# Fitting a minibinder to a Burkholderiales transcriptional regulator

The site posed a problem of mixed chemistry. Its helices carried nonpolar side chains close to arginines, with loops alongside, so a binder had to cover greasy surface while leaving charged groups with water or a partner. The target was a transcriptional regulator from Burkholderiales, possibly a single domain of it, and the binder was an 83-residue miniprotein. Nothing was assayed: all structures and effects on binding were predicted by a model.

Target sequence: MLLASTQVSLQKTDKTFESAARLFRVLSSPMRLKILHCLCNGEENVGQLIGVIQTSQPNMSQHLNALFQAGILGKRRVGTQILYHVMDVRIVAISEVICRRPQPLP

Starting binder: SEEEEKIFRAFYILFYYLIKKYARENDDNDDDGDEDDEDNALFGISDADAARLLKMLARYAEEAPDDSELAKAVKALLDIFLS

The two are predicted to dock like this:
Amino acid sequence: MLLASTQVSLQKTDKTFESAARLFRVLSSPMRLKILHCLCNGEENVGQLIGVIQTSQPNMSQHLNALFQAGILGKRRVGTQILYHVMDVRIVAISEVICRRPQPLP
Amino acid sequence: SEEEEKIFRAFYILFYYLIKKYARENDDNDDDGDEDDEDNALFGISDADAARLLKMLARYAEEAPDDSELAKAVKALLDIFLS
Repeated sequence: MLLASTQVSLQKTDKTFESAARLFRVLSSPMRLKILHCLCNGEENVGQLIGVIQTSQPNMSQHLNALFQAGILGKRRVGTQILYHVMDVRIVAISEVICRRPQPLP
Repeated sequence: SEEEEKIFRAFYILFYYLIKKYARENDDNDDDGDEDDEDNALFGISDADAARLLKMLARYAEEAPDDSELAKAVKALLDIFLS
């Protein structure tokens, strides 16, 4: 009993805690959370994201790059477009729930 | 279901608590007046309350069925904390 429940405890390295902190810092931006909400339904290009989230193209590109550099988003070229998608499986799972229920009842 | 709704609320509250906690520890000063976002008023829970919610979510993840969207999200959040 004790053996099974304690194995996942504090055997993680400091690098694991740094990764978690870095991830939450990137996710702490309201703009980046809006972008993730839009991407939970599939891939989108910059123009599609700007059509939903009112911000300038340079500002959108800056946030997309931040998410890409953090490993949260991937991108691929389709013709002349670059499509962004949520790449981290854990973020995909979290985004699915957030997108379906944007806020709970009071 | 009623139980899933309760778990979703705990997940949502805990998720925003964690985002606020880690953003606050970044390099921000401590002027509370600047953070008058509407979301701050909704998710001002204590660390003890957050730990309680984490336990609830962990129990749910152990018992949850295989392919629930909510179970996957809960497991992902727990994985971030434990990994």

Each step made substitutions in the parent sequence, meaning the best binder up to that point.

## Step 1. Positions 5 and 12

The variant with phenylalanine in place of Glu5 and valine in place of Tyr12 was predicted to lose affinity. In the parent's first helix, Glu5 had formed a salt bridge with target Arg101, while Tyr12 lay against target Ile98 and the loop from Pro102 to Pro104. The variant could not be placed reliably. Lost charge pairing and valine's shorter reach were both plausible causes.

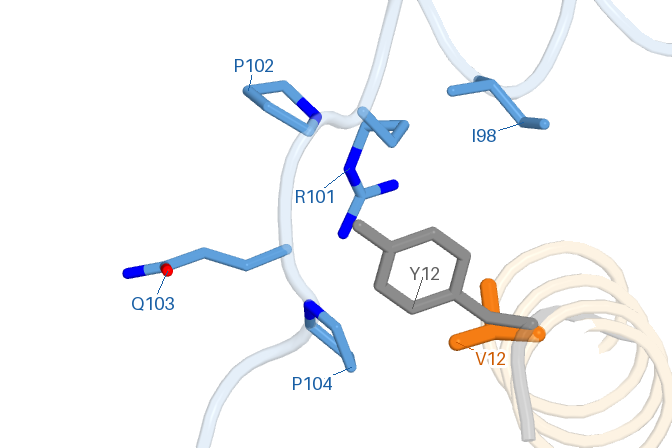
Valine (orange) in place of Tyr12 (gray), laid onto the earlier pose, with target Ile98 and Arg101 to Pro104 (blue). Only one of the repeated predictions is pictured each time, with dashes for its possible hydrogen bonds; the description keeps to bonds found in a majority of the models.

## Step 2. Position 18

By the model's reckoning, glutamine in place of Leu18 made a weaker binder than the parent sequence. This first-helix leucine had rested on target Phe24, and the variant's pose was uncertain. A polar amide probably paid a price for shedding water beside an aromatic ring.

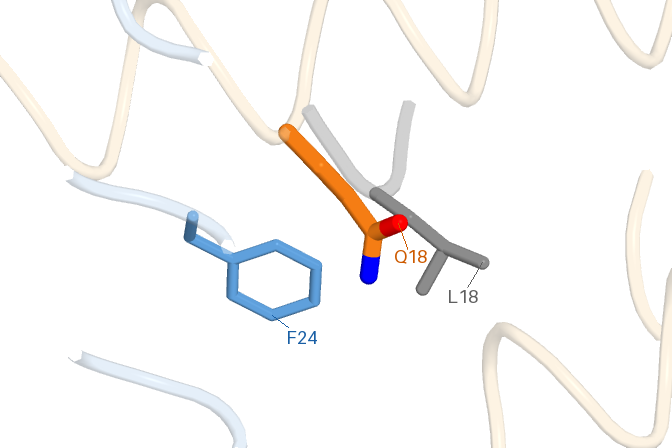
Glutamine in place of Leu18, with target Phe24.

## Step 3. Positions 31 and 82

With phenylalanine in place of both Asp31 and Leu82, the binder ended up binding better in the model. Asp31, in a loop, had no persistent partner, whereas Phe31 met target Pro30 and Leu33. In the fourth helix, Leu82 had only grazed target Lys12, whereas Phe82 lay against target Leu3 and Thr6. Either ring could have helped by burying more nonpolar surface. Both were carried forward.

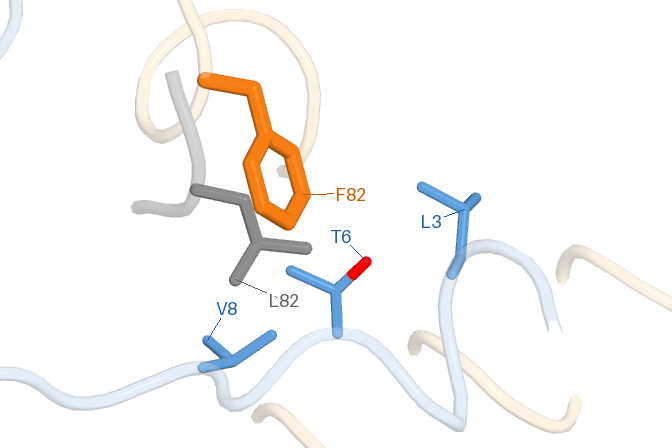
Phenylalanine in place of Leu82, with target Leu3, Thr6 and Val8.

## Step 4. Positions 25, 31 and 72

Following substitution of glutamine for Glu25, leucine for Phe31 and isoleucine for Lys72, the modelled complex was far less stable. No dependable pose emerged. Glutamine lacked the charge for Glu25's salt bridge with target Arg25, and leucine offered less surface to target Pro30 and Leu33. Lys72 had only brushed target Ala93. The loss could not be assigned among the three.

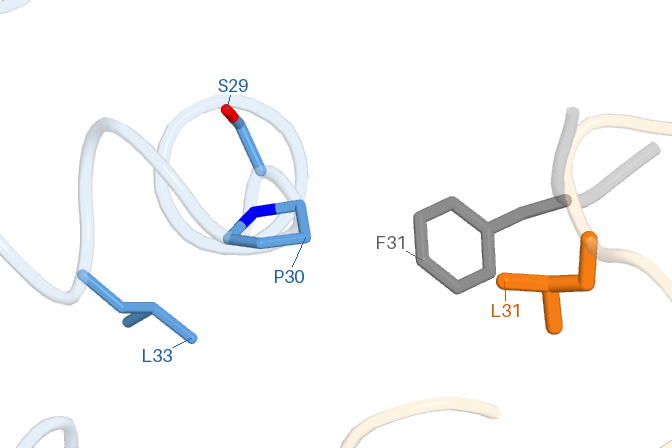
Leucine in place of Phe31, with target Ser29, Pro30 and Leu33.

## Step 5. Position 18

The variant with phenylalanine in place of Leu18 was expected to lose affinity. The ring did not keep leucine's contact with target Phe24, and the binder shifted, separating its Ile19 from target Leu27 and its Tyr22 from target Phe24. In these surroundings, the larger side chain apparently did not fit.

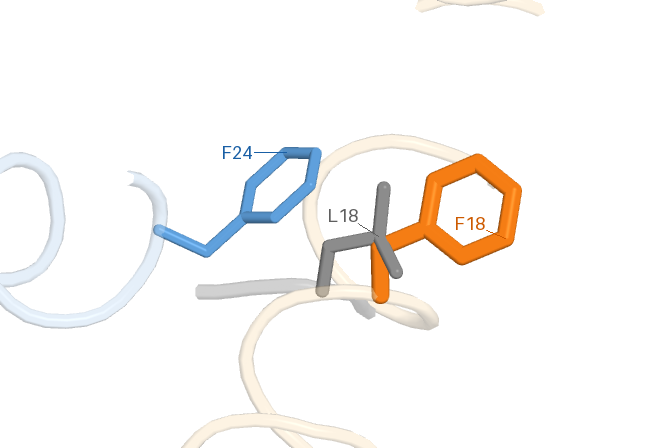
Phenylalanine in place of Leu18, with target Phe24.

## Step 6. Positions 11, 12 and 55

By the model's reckoning, leucine in place of Phe11, phenylalanine in place of Tyr12 and tryptophan in place of Lys55 made a far weaker binder, with no trustworthy pose. Phe11 had covered target Ile94, Val97 and Ile98, a patch that leucine might fill less well. Tyr12 had hydrogen-bonded to target Gln103, and phenylalanine lacked its hydroxyl. Lys55, in the third helix, had no lasting contact, although an effect of tryptophan there could not be excluded.

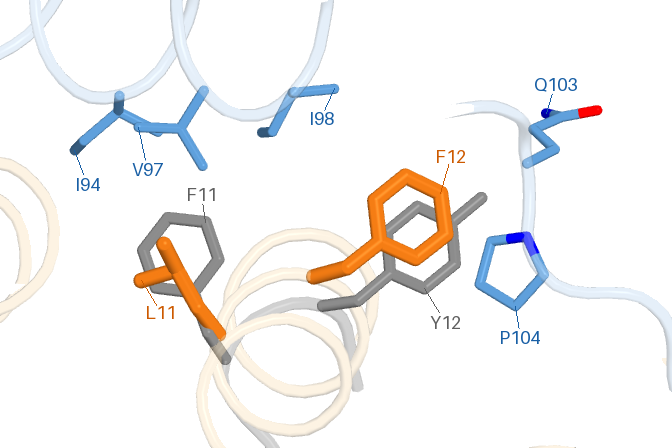
Phenylalanine in place of Tyr12 and leucine in place of Phe11, with target Ile94, Val97, Ile98, Gln103 and Pro104.

## Step 7. Positions 8, 22 and 81

With arginine in place of both Phe8 and Tyr22, and leucine in place of Phe81, the binder ended up with better predicted binding. Phe8 had leaned on target Val97, Arg101 and Pro104, while Arg8 only skimmed Val97. Position 22 kept target Ala21 but gave up Phe24 and brought positive charge near target Arg22 and Arg25. Position 81 remained marginal.

These contacts did not explain the gain. The pose also moved: binder Tyr12 left target Gln103 and Pro104 for Arg101 and Pro102, hydrogen-bonding to the arginine, and binder Ile19 left target Leu27. The new seating may have mattered more than any one side chain. All three substitutions were kept.

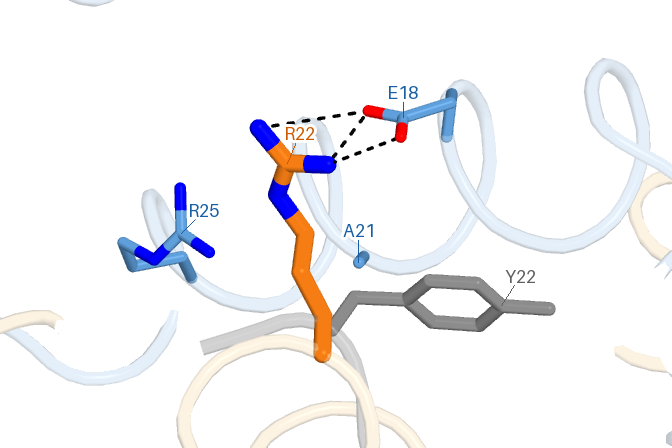
Arginine in place of Tyr22, with the old binder laid onto the new pose beside target Glu18, Ala21 and Arg25.

## Step 8. Positions 15, 17 and 77

Following substitution of leucine for Phe15, phenylalanine for Tyr17 and isoleucine for Leu77, the computed complex was much less stable. The model found no convincing arrangement. Binder Phe15 had bridged target Phe24, Leu27, Ile94 and Ile98, and binder Leu77 had also touched Phe24, while Tyr17 had no regular partner. All three replacements were nonpolar, which suggested that greasiness alone was not enough.

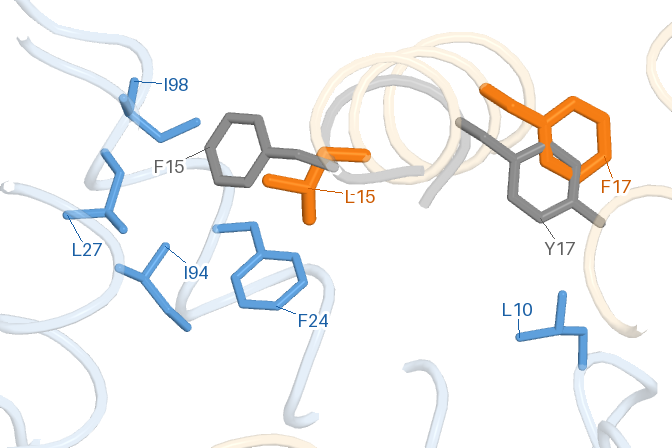
Leucine in place of Phe15 and phenylalanine in place of Tyr17, laid onto the earlier pose, with target Leu10, Phe24, Leu27, Ile94 and Ile98.

## Step 9. Positions 11 and 15

The variant with tryptophan in place of Phe11 and alanine in place of Phe15 was predicted to lose much of its affinity. Its placement was unresolved. The two phenylalanines, a helical turn apart, had shared target Ile94 and Ile98. Alanine probably left a hollow that a bulkier neighbour could not fill, although tryptophan may also have crowded the patch.

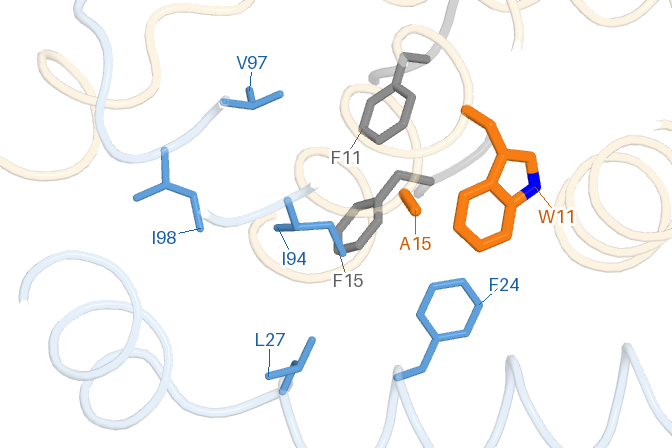
Alanine in place of Phe15 and tryptophan in place of Phe11, with target Phe24, Leu27, Ile94, Val97 and Ile98.

## Step 10. Positions 12, 22 and 38

By the model's reckoning, leucine in place of Tyr12, tyrosine in place of Arg22 and alanine in place of Glu38 made a weaker binder. Leu12 reached target Ile98 but lost tyrosine's contacts with Arg101 and Pro102. Tyr22 regained target Phe24, and binder Ile19 regained target Leu27, while position 38 stayed out of contact. The recovered contacts apparently did not make up for losing the ring at 12, though that substitution was not isolated.

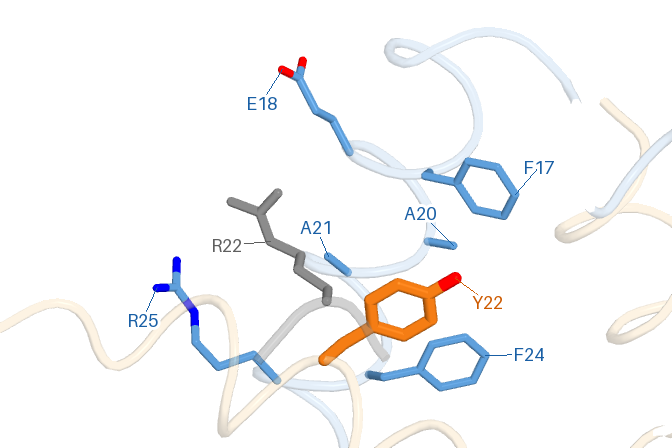
Tyrosine in place of Arg22, with target Phe17, Glu18, Ala21, Phe24 and Arg25.

## Step 11. Position 35

With histidine in place of Glu35, the binder ended up binding about as well as before in the model. Neither side chain at this loop position engaged the target consistently. The hydrogen bond from binder Tyr12 to target Arg101 disappeared, hinting that it was dispensable. The parent sequence was retained.

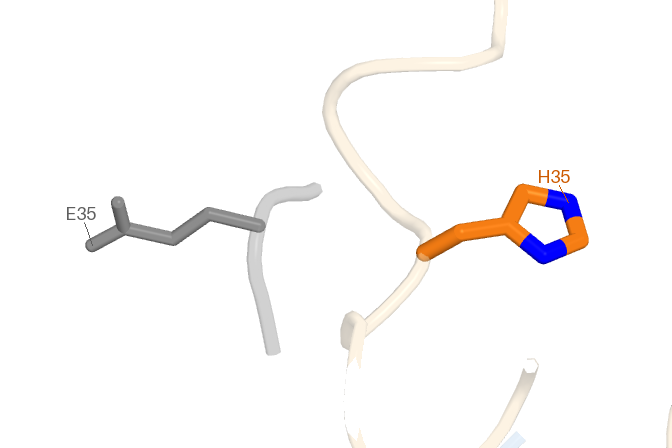
Histidine in place of Glu35, with the old binder laid onto the new pose and no target residue near enough to draw.

## Step 12. Position 79

Following substitution of glutamine for Asp79, the predicted complex was about equally stable. In the fourth helix, a salt bridge with target Arg90 became a hydrogen bond, and binder Ile80 lost touch with that arginine. A neutral polar partner seemed sufficient here, but the substitution was not adopted.

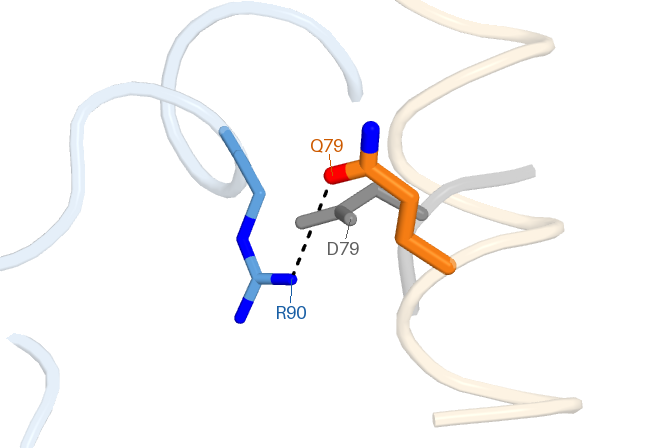
Glutamine in place of Asp79, with target Arg90.

## Step 13. Position 51

The variant with glutamate in place of Ala51 was predicted to gain affinity. From the third helix, alanine had scarcely reached target Leu10. Glutamate lay against target Ser9 and hydrogen-bonded both to it and to the backbone of Leu10. Its length and carboxylate probably suited the exposed polar groups of this loop. The variant became the parent sequence.

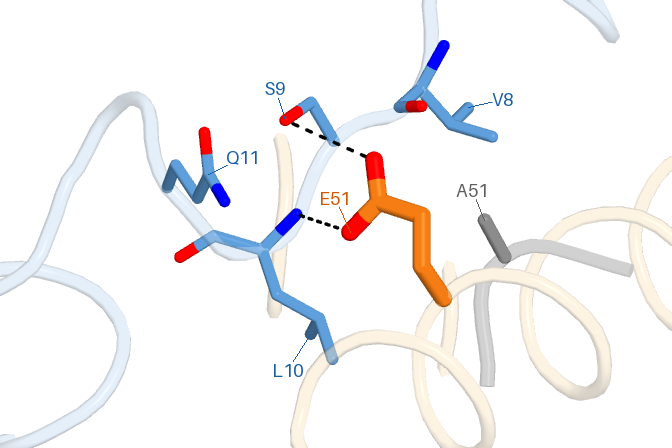
Glutamate in place of Ala51, with target Val8, Ser9, Leu10 and Gln11.

## Step 14. Positions 18, 23 and 69

By the model's reckoning, phenylalanine in place of Leu18, glycine in place of Ala23 and alanine in place of Glu69 made a stronger binder. Where leucine had met only target Phe24, Phe18 also reached Leu10 and Phe17. Gly23 remained peripheral, and Ala69 removed a negative charge from beside target Glu96. Binder Ile19 gained a backbone hydrogen bond with target Arg25, although binder Arg8 came near the like charge of target Arg100 and binder Arg22 left target Ala21.

Phe18 had been unfavorable alone in step 5. The pose adopted since then, or the flexible glycine, may have made room for it. All three substitutions were carried forward, with the credit undivided.

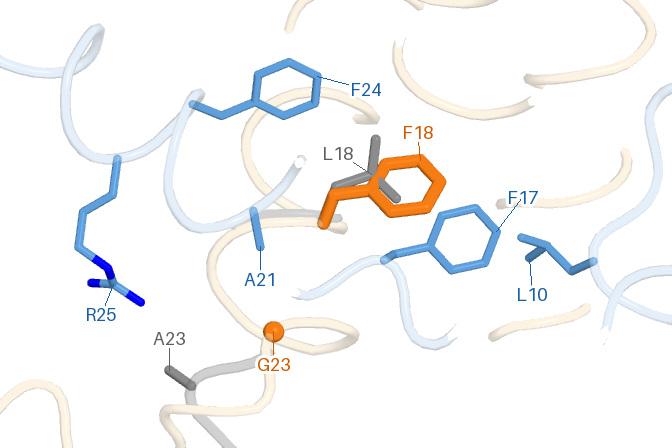
Phenylalanine in place of Leu18 and glycine in place of Ala23, with target Leu10, Phe17, Ala21, Phe24 and Arg25.

## Step 15. Positions 24, 58 and 62

With proline in place of Arg24, valine in place of Ala58 and arginine in place of Glu62, the binder ended up with about the same predicted affinity. Pro24 lost a salt bridge with target Glu18 but touched both Glu18 and target Arg22. Val58 traded target Ser5 for Val8. Arg62 gave up a hydrogen bond to the backbone of target Ser5 and only brushed nearby residues. New packing may have offset the polar losses, and the parent sequence stood.

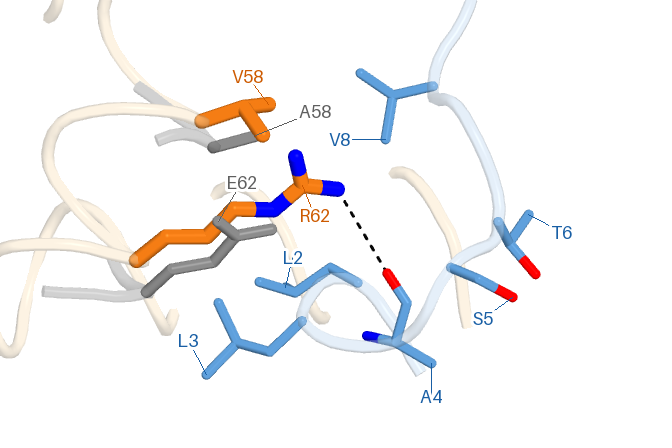
Arginine in place of Glu62 and valine in place of Ala58, with target Leu2 to Thr6 and Val8.

## Step 16. Positions 7 and 35

Following substitution of alanine for Ile7 and histidine for Glu35, the modelled complex was less stable. Neither position held a steady contact before or after, but binder Leu81 lost target Phe24. Since His35 had been neutral in an earlier parent, suspicion fell on Ala7, perhaps through looser packing within the binder. Both substitutions were dropped.

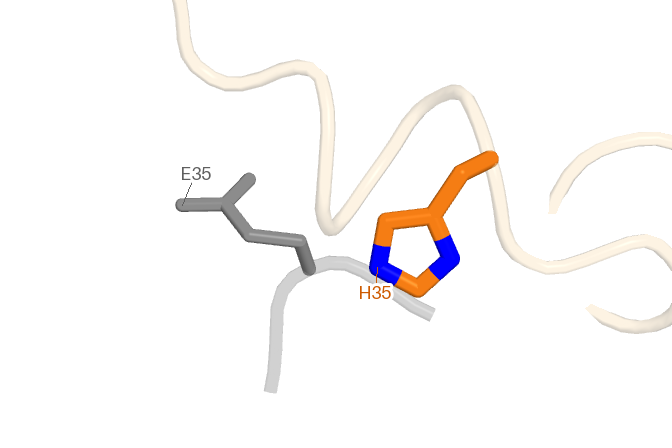
Histidine in place of Glu35, with the old binder laid onto the new pose and no target residue near enough to draw.

## The resulting binder

The best design came from step 14 and carried the substitutions of steps 3, 7, 13 and 14. It was predicted to bind far better than the starting binder, with a confidently modelled interface.

Final binder: SEEEEKIRRAFYILFYYFIKKRGRENDDNDFDGDEDDEDNALFGISDADAERLLKMLARYAEEAPDDSALAKAVKALLDILFS

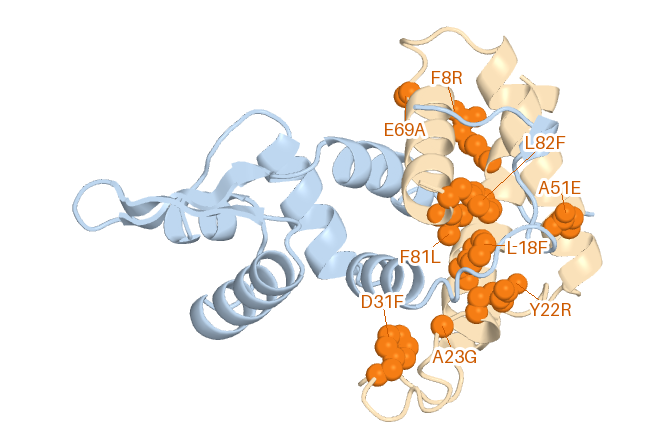
The whole final complex, with the target pale blue, the binder pale orange and side chains that differ from the start as orange spheres.

## What the predictions favored

The predictions favored a close nonpolar fit over target Phe24, Leu27, Ile94, Val97 and Ile98. Binder Phe11 and Phe15 covered this surface, supported by Ile19, Leu77 and Ile80, while Tyr12 lay against target Arg101 and Pro102. Every variant that changed position 11, 12 or 15 fared worse, though always with other substitutions present.

A second patch, around target Leu3, Val8, Leu10 and Phe17, accommodated phenylalanines at binder positions 18 and 82, the former only in the later setting. At the rim, glutamate at 51 gave the only gain traceable to a single substitution, although its hydrogen bonds did not persist in the final model. Target Arg90 accepted either aspartate or glutamine at binder position 79.

The predictions argued against glutamine at 18 and against resizing the central aromatic residues. They also advised caution in trimming residues such as Ile7, which may support the interface without touching the target.